# Mutating a minibinder against a Desulfovibrionaceae PPC domain-containing protein

Target sequence, possibly one domain of the protein: MSKTIMQRLRKGEDLVAELGRVCRENGITRGSIQVIGAMEQARLGYYHQDARKYETHAIDHHVEILAGIGNVSLLDGETFVHLHLTLSDAACQCLGGHAMEGNIIFAAEAIITEIPGEALNRVFDEPTGLKLWG

Starting minibinder, 89 residues: MSTLERFFEAARNGDREAARAYVLELAKSAEDLEALFERAIEVKGDEELRRRLDQYFVVLQDGDAYGLYDWSEEAKAAIRAGLRAFYSQ

In silico complex, binder last:
């Protein structure tokens, strides 16, 4: 029977690291992730498809997490959190991207739903240059 | 003090920017990464420090997964093995 975890994340911690922690503590290696809340700062990635490189954008002010949507799977046998964020600033203007390391939680509430099945391992995908489910 | 010792001191003190910089320096060699993970496993009884290490291991995992840095294949292999060993506890 699959499980769904509803968990408040800890202020001051890294968002991706905290989601990974919750997944590991609950034995979830395959599942969906939803998170909302607020952060002290954000780090968003954008993949330049022609260059096959990520650019990281620093947001050094407080933000709302309007939507955090992602999954957990495996990369080389280890828990891997893949998360995209839609954020807003104090004027409620929106921006978003891939959640890198460096998103620091002010307050966050996560729902993580286990989805049973064969292990989803990320492997290099030549057409995209990304590590995707194999 | 070695870079390895400076990393753990910065992590214990919550100096995120310094600890991040040191872990990226350690990632320049597989030998330093092996020492990092060996020491990290040794300190598992310090639960607060062990918890704080997660974010720097995300730095390493992201760098490998997304190709953010010019790391050797040996260093990337050391990251993958180290993460597996650390979290298999």
């Amino acid at each position: 029977m699959s499980k769904t975890i509803m968990q408040r994340l800890r202020k001051g911690e890294d968002l991706v690291a905290e989601l990974g922690r919750v997944c590991r503590e609950n034995g979830i290696t395959r599942g969906s992730i939803q998170v909302i809340g607020a952060m002290e700062q954000a780090r968003l990635g954008y993949y330049h498809q022609d260059a096959r490189k990520y650019e990281t954008h620093a947001i050094d002010h407080h933000v709302e997490i309007l939507a955090g949507i992602g999954n957990v799977s495996l990369l080389d046998g280890e828990t891997f959190v893949h998360l995209h964020l839609t954020l807003s600033d104090a004027a409620c203007q929106c921006l978003g991207g891939h959640a890198m390391e460096g998103n620091i939680i002010f307050a966050a509430e996560a729902i993580i739903t286990e989805i049973p099945g064969e292990a989803l391992n990320r492997v290099f995908d030549e057409p995209t240059g990304l590590k995707l489910w194999g | 003090m070695s870079t390895l010792e400076r990393f753990f001191e910065a992590a214990r003190n919550g100096d995120r920017e310094a600890a991040r910089a040191y872990v990226l320096e350690l990632a320049k060699s597989a030998e330093d990464l092996e020492a990092l993970f060996e020491r990290a496993i040794e300190v598992k009884g310090d639960e607060e420090l062990r918890r704080r290490l997660d974010q720097y291991f995300v730095v390493l995992q992201d760098g490998d997964a997304y190709g953010l840095y010019d790391w050797s294949e040996e260093a990337k292999a050391a990251i993958r093995a180290g993460l597996r060993a650390f979290y298999s506890q």

The binder's helix 4 lay across target Val16, Ala17, Glu101, Phe80 and Tyr54. Helix 2 reached target Gly12, Glu101 and Ile104, while helix 5 met target Arg24, Asp76 and Glu78.

All structures and binding changes here were computed, not measured. Each mutant was compared with the template, meaning the best design so far. Mutated positions always belong to the binder.

## Ala11Val

Ala11, in helix 1, had no stable contact with the target. Swapped into the template, valine left predicted binding about the same. It made no stable contact either, which probably explains the indifference, and it was not kept.

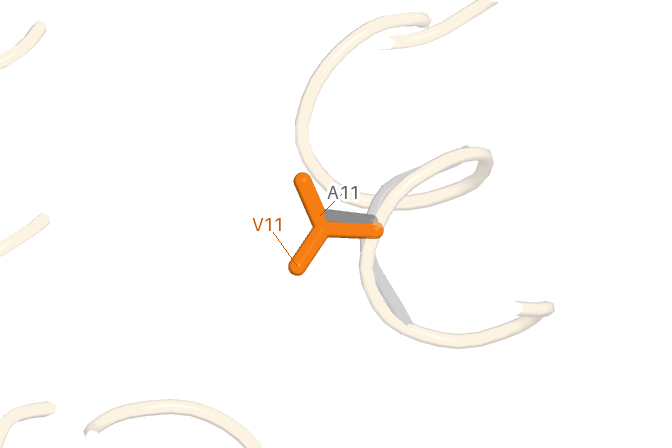
Ala11Val, with the old side chain gray and the new one orange; target residues, blue elsewhere, are too distant to appear. Throughout, dashed lines are the polar contacts of just the one model drawn; only those that persist from model to model count as bonds in the text.

## Ala65Glu/Tyr66Ala

Both helix 4 residues rested against target Phe80, and Tyr66 also touched target Tyr54 and Met100 and hydrogen-bonded to His98. Predicted binding came out far weaker, with no reliable placement of the binder. Removing the ring or putting a charge beside a hydrophobic patch could each have been responsible.

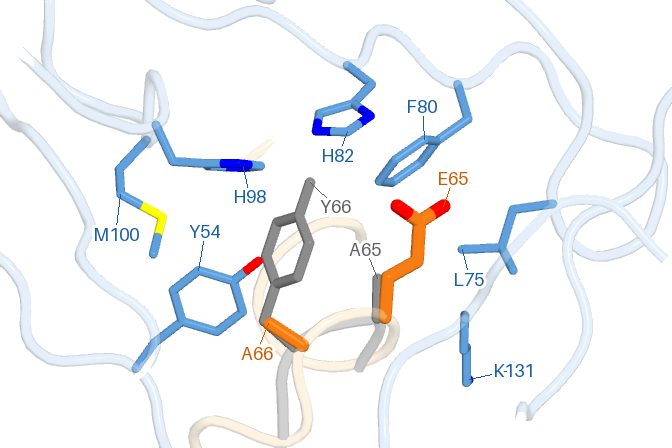
Ala65Glu/Tyr66Ala overlaid on the template's pose, near target Tyr54, Phe80, His98 and Met100.

## Val59Arg/Arg80Ile

Val59 in helix 4 touched target Glu101, and Arg80 in helix 5 formed a salt bridge with target Asp76. The modelled association deteriorated sharply. No dependable complex emerged, so the contacts could not show whether the bulkier residue at 59 or the shorter, uncharged one at 80 was to blame.

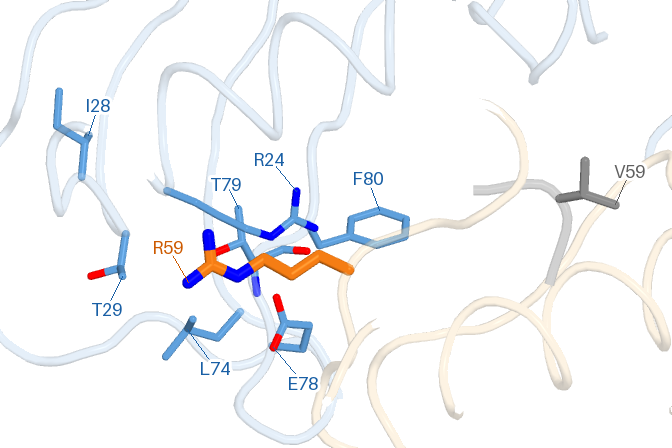
Val59Arg overlaid on the template's pose, with target Arg24, Glu78, Thr79 and Phe80.

## Gln61Met/Ala65Gln

These helix 4 residues both touched target Phe80, and Gln61 hydrogen-bonded to the backbone of target Thr79. The expected effect on affinity was detrimental.

Met61 stayed against Phe80 but lost the hydrogen bond, while Gln65 additionally reached target Leu75 and Lys131. Binder Arg16 traded its bond to target Gly12 for salt bridges with Asp14 and Glu101, and binder Arg51 lost its bridge to target Glu13. The new contacts apparently did not make up for the old.

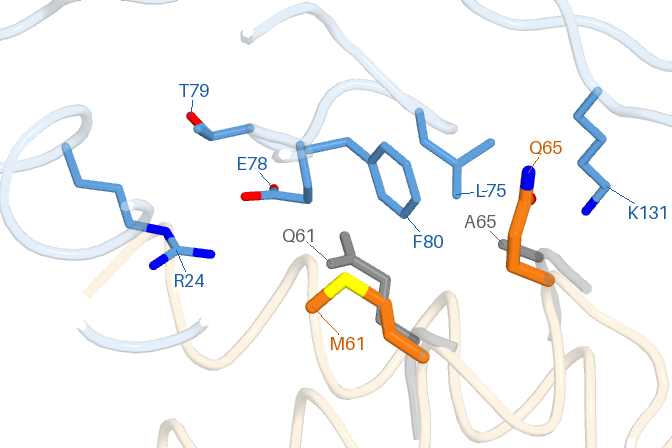
Gln61Met/Ala65Gln beside target Leu75, Thr79, Phe80 and Lys131.

## Arg20Tyr/Arg80Lys

Arg20 in helix 2 paired with target Glu101, as Arg80 did with target Asp76. In this mutant, the computed bond with the target was far weaker, and the binder's position was uncertain. Lysine preserves the charge and tyrosine does not, making position 20 the likelier culprit, though it was not tested alone.

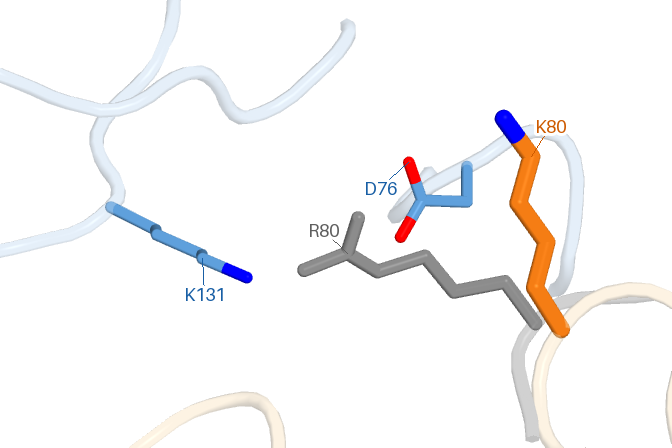
Arg80Lys with target Asp76 and Lys131.

## Tyr66Gln

The Tyr66 ring sat among target Tyr54, Phe80, His98 and Met100. Placed in the template, glutamine impaired predicted binding. It touched and hydrogen-bonded to Tyr54 but lost the rest of the patch. This largely aromatic surface seemed to need a broad ring that a flexible amide could not replace.

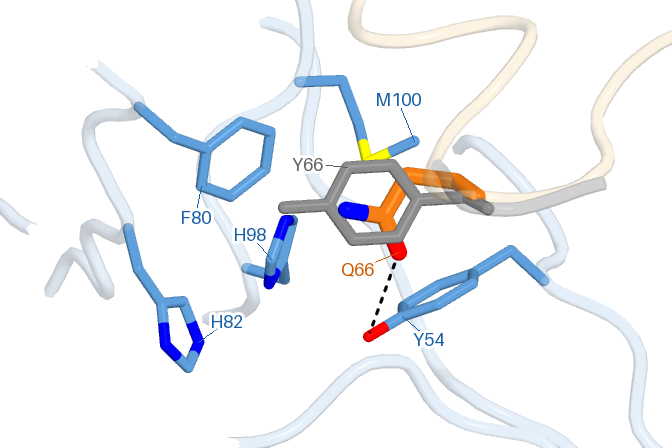
Tyr66Gln among target Tyr54, Phe80, His98 and Met100.

## Val58Tyr/Asp64Gln

In helix 4, Val58 touched target Val16, Ala17 and Glu101, while Asp64 paired with target Lys131 but sat near the like-charged target Asp76. Computed binding came out about equal, so the template stayed.

Tyr58 added contact with target Asp14, and Gln64 made a backbone hydrogen bond to Lys131. Binder Asp54 gained a salt bridge to target Arg24, while binder Arg51 and Arg80 lost theirs. Gains and losses may have cancelled.

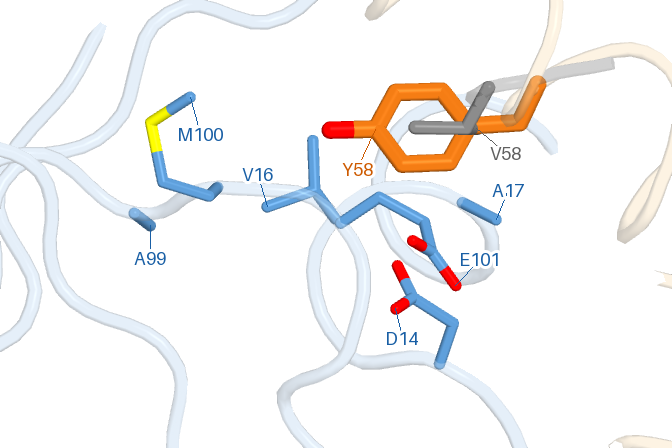
Val58Tyr beside target Asp14, Val16, Ala17 and Glu101.

## Arg16Ser/Tyr66Gln

Arg16 in helix 2 hydrogen-bonded to the backbone of target Gly12 and lay against Ile104, while binder Tyr66 covered the aromatic patch. The predicted association deteriorated severely, leaving no trustworthy pose. The drop exceeded that of Tyr66Gln alone, suggesting that serine was too short to do the arginine's job.

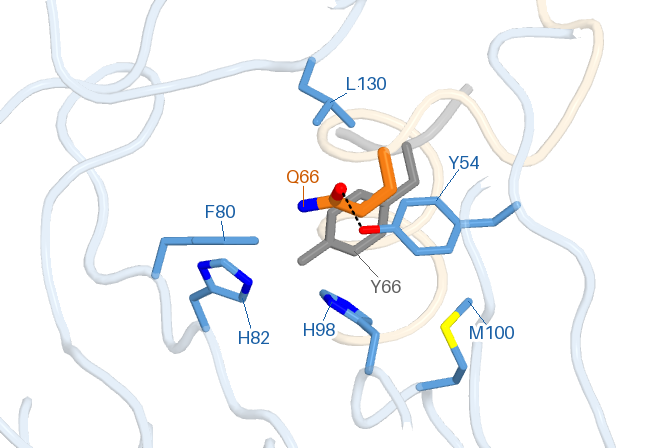
Tyr66Gln in the Arg16Ser/Tyr66Gln mutant, with target Tyr54, Phe80 and His98.

## Arg16Asn/Tyr66Gln

Here asparagine replaced the arginine that reached target Gly12 and Ile104, again alongside removal of the Tyr66 ring. The expected effect on affinity was strongly detrimental, and no convincing complex formed. Asparagine can donate hydrogen bonds, but it probably lacked the reach too.

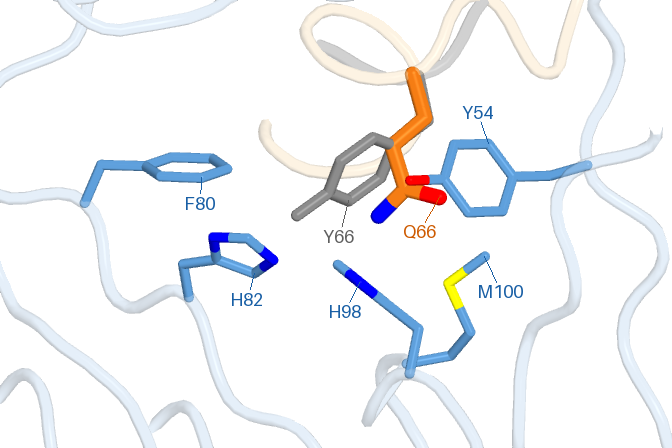
Tyr66Gln in the Arg16Asn/Tyr66Gln mutant, overlaid on the template's pose near target Tyr54, Phe80 and His98.

## Arg16Leu/Arg84Lys

Both arginines hydrogen-bonded to the target backbone, Arg16 at Gly12 and Arg84, from helix 5, at Asp76. This mutant's modelled hold on the target was far weaker. Leu16 only grazed target Gly12 and Ile104, and Lys84 hardly reached target Glu78. Leucine's side chain cannot hydrogen-bond, so position 16 may need a donor as well as length.

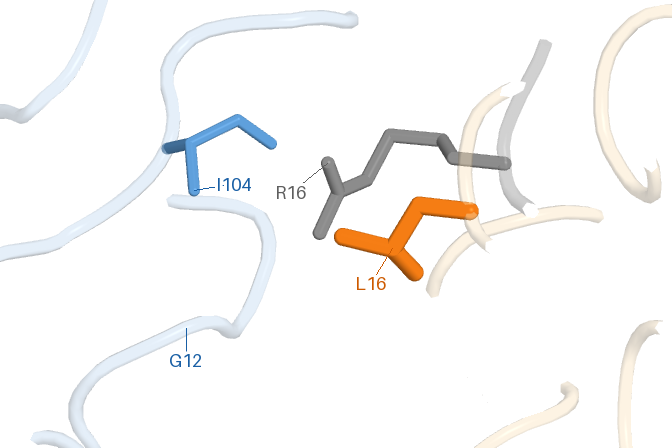
Arg16Leu beside target Gly12 and Ile104.

## Asp64Tyr/Arg84Lys

Asp64 sat near target Lys131 and Asp76, and Arg84 bonded to the latter's backbone. Swapped in together, these mutations boosted predicted binding, and the mutant became the template.

Tyr64 lay against target Leu75, hydrogen-bonded to Asp76 and made a backbone hydrogen bond to Lys131. Lys84 merely brushed target Glu78, and binder Arg80 lost both its salt bridge and its proximity to Lys131. Replacing acid-acid repulsion with packing and hydrogen bonding plausibly helped, although neither mutation was isolated. Tolerance of Lys84 here also pointed to Arg16Leu as the previous mutant's problem.

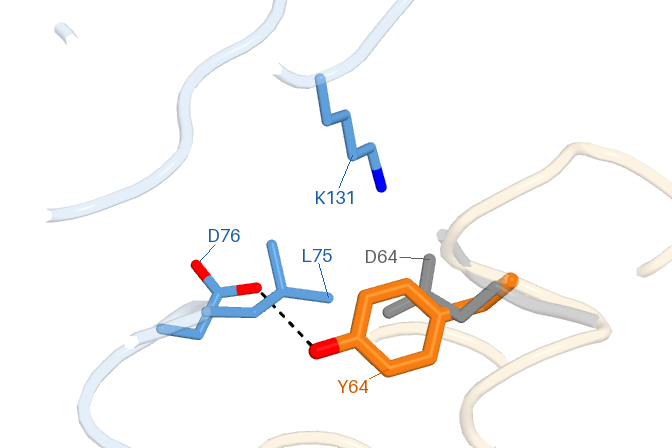
Asp64Tyr with target Leu75, Asp76 and Lys131.

## Lys84Tyr/Tyr87Asn

In helix 5, Lys84 skimmed target Glu78, and Tyr87 rested on target Arg24 and Glu78. Predicted binding came out weaker than for the new template.

Tyr84 made only glancing contact, while Asn87 kept its neighbours and added a hydrogen bond to Glu78. Among other shifts, binder Val58 lost target Val16. The missing ring at 87 may have mattered, but the contacts gave no clear explanation.

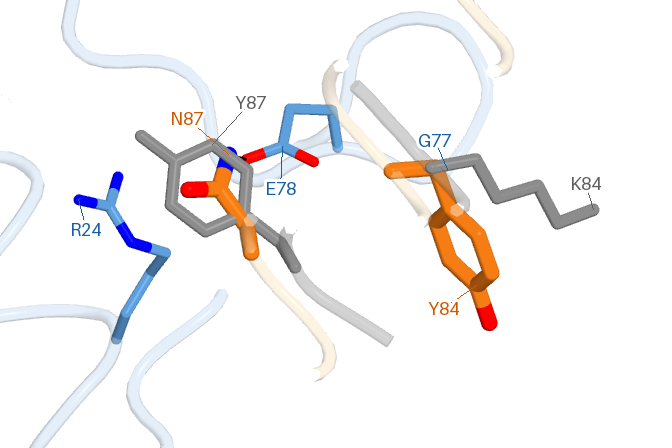
Lys84Tyr/Tyr87Asn near target Arg24, Gly77 and Glu78.

## Glu47Lys/Gln55Met

In helix 4, Glu47 had no lasting target contact, and Gln55 touched target Asp14. The modelled association improved, and both mutations were carried forward.

Met55 lay along target Glu13 and Asp14, while Lys47 still had no steady partner. Methionine may have packed better, or the charge reversal may have suited this acidic loop from a distance.

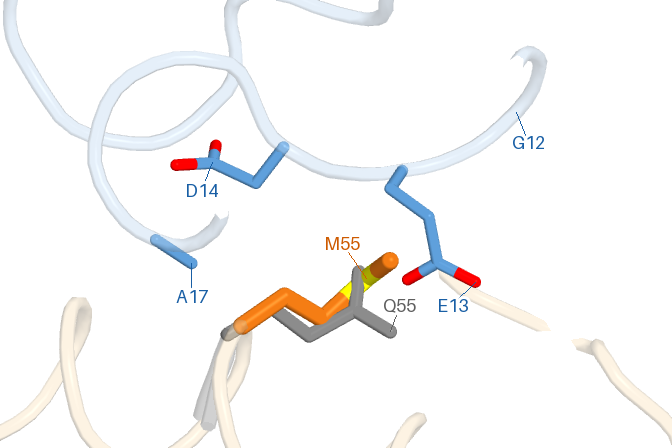
Gln55Met beside target Gly12, Glu13, Asp14 and Ala17.

## Arg20Tyr/Asp62Val

Both residues held target Glu101, Arg20 by a salt bridge and Asp62, in helix 4, by a hydrogen bond to its backbone. The predicted effect on affinity was heavily detrimental.

Tyr20 scarcely reached target Asp14 and Ile104, and Val62 touched target Met100 and Glu101 without hydrogen bonding. Binder Tyr69 gained a hydrogen bond to Glu101, apparently too little to replace the original polar grip.

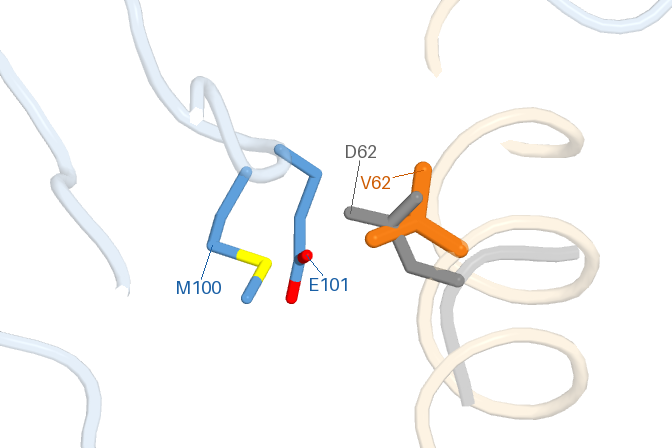
Asp62Val beside target Met100 and Glu101.

## Asp62Gln

Asp62 lay against target Glu101 and bonded to its backbone. In the glutamine mutant, computed binding was stronger, and it became the template.

Gln62 hydrogen-bonded to the backbones of target Ala99 and Glu101 and touched Met100, though binder Met55 lost target Glu13. The longer, neutral amide probably reached the backbone more easily while removing a negative charge beside Glu101.

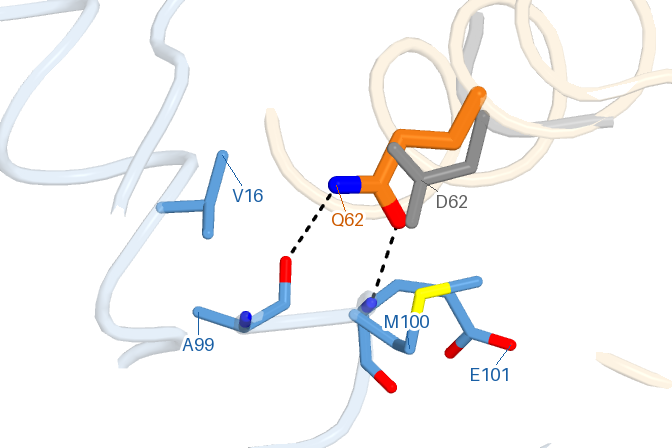
Asp62Gln with target Val16, Ala99, Met100 and Glu101.

## Arg51Phe

Arg51 in helix 4 lay against target Arg10 despite their like charges. Swapping in phenylalanine did not appreciably alter predicted binding, and it was not kept. Phe51 touched target Arg10 and Arg21, and binder Met55 regained target Glu13. The repulsion had perhaps cost little to begin with.

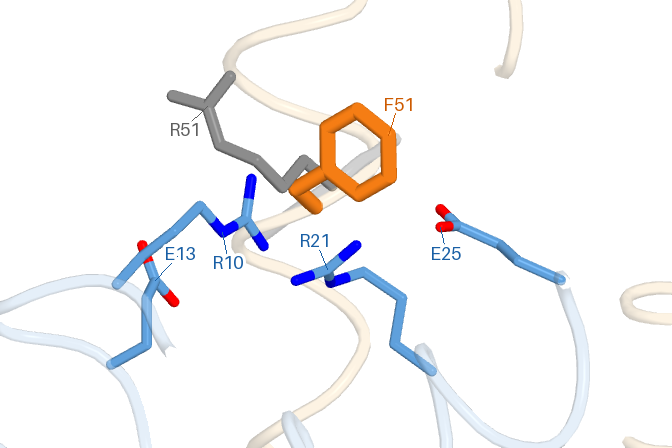
Arg51Phe near target Arg10, Glu13 and Arg21.

## Leu68Phe/Tyr87Thr

Leu68, in the loop after helix 4, touched target Tyr54 and Met100, while Tyr87 rested on target Arg24. Modelled binding came out far weaker.

Both replacements kept those partners, but binder Tyr66 lost Met100. Phe68 may have crowded Tyr66, or Thr87 may have covered Arg24 less well; the contacts did not explain so large a drop.

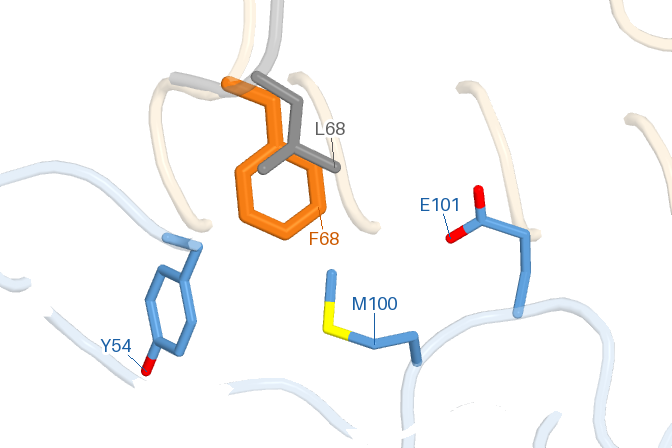
Leu68Phe beside target Tyr54, Met100 and Glu101.

## The final design and what the target wanted

The best design carried Glu47Lys/Gln55Met/Asp62Gln/Asp64Tyr/Arg84Lys. It was predicted to bind far better than the start, with a confidently modelled interface.

Final sequence: MSTLERFFEAARNGDREAARAYVLELAKSAEDLEALFERAIEVKGDKELRRRLDMYFVVLQQGYAYGLYDWSEEAKAAIRAGLKAFYSQ

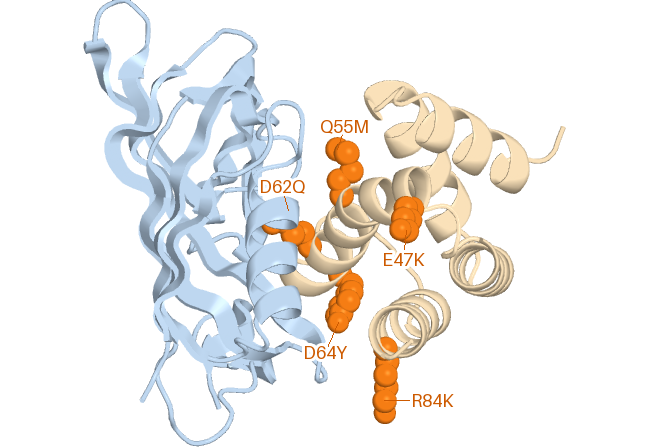
The final complex, with the target pale blue, the binder pale orange and the mutated side chains as orange spheres.

The predictions favored an interface built on helix 4. The clearest evidence, from single mutations, supported tyrosine at 66 for the target's aromatic patch and glutamine at 62 for the target backbone at Ala99 and Glu101. Paired mutations suggested tyrosine rather than an acid at 64, and Met55 together with Lys47. They also supported long, charged hydrogen-bond donors in helix 2, with Arg16 reaching target Gly12 and Arg20 pairing with target Glu101. Binder positions 11, 51 and 58 tolerated the replacements tried.

The predictions disfavored shortening Arg16, replacing Arg20 with tyrosine and removing the Tyr66 ring. Less certainly, since these changes came only in pairs, they argued against enlarging binder Val59, Ala65 or Leu68, shrinking Tyr87, or giving up the hydrogen bonds from positions 61 and 62 to the target backbone.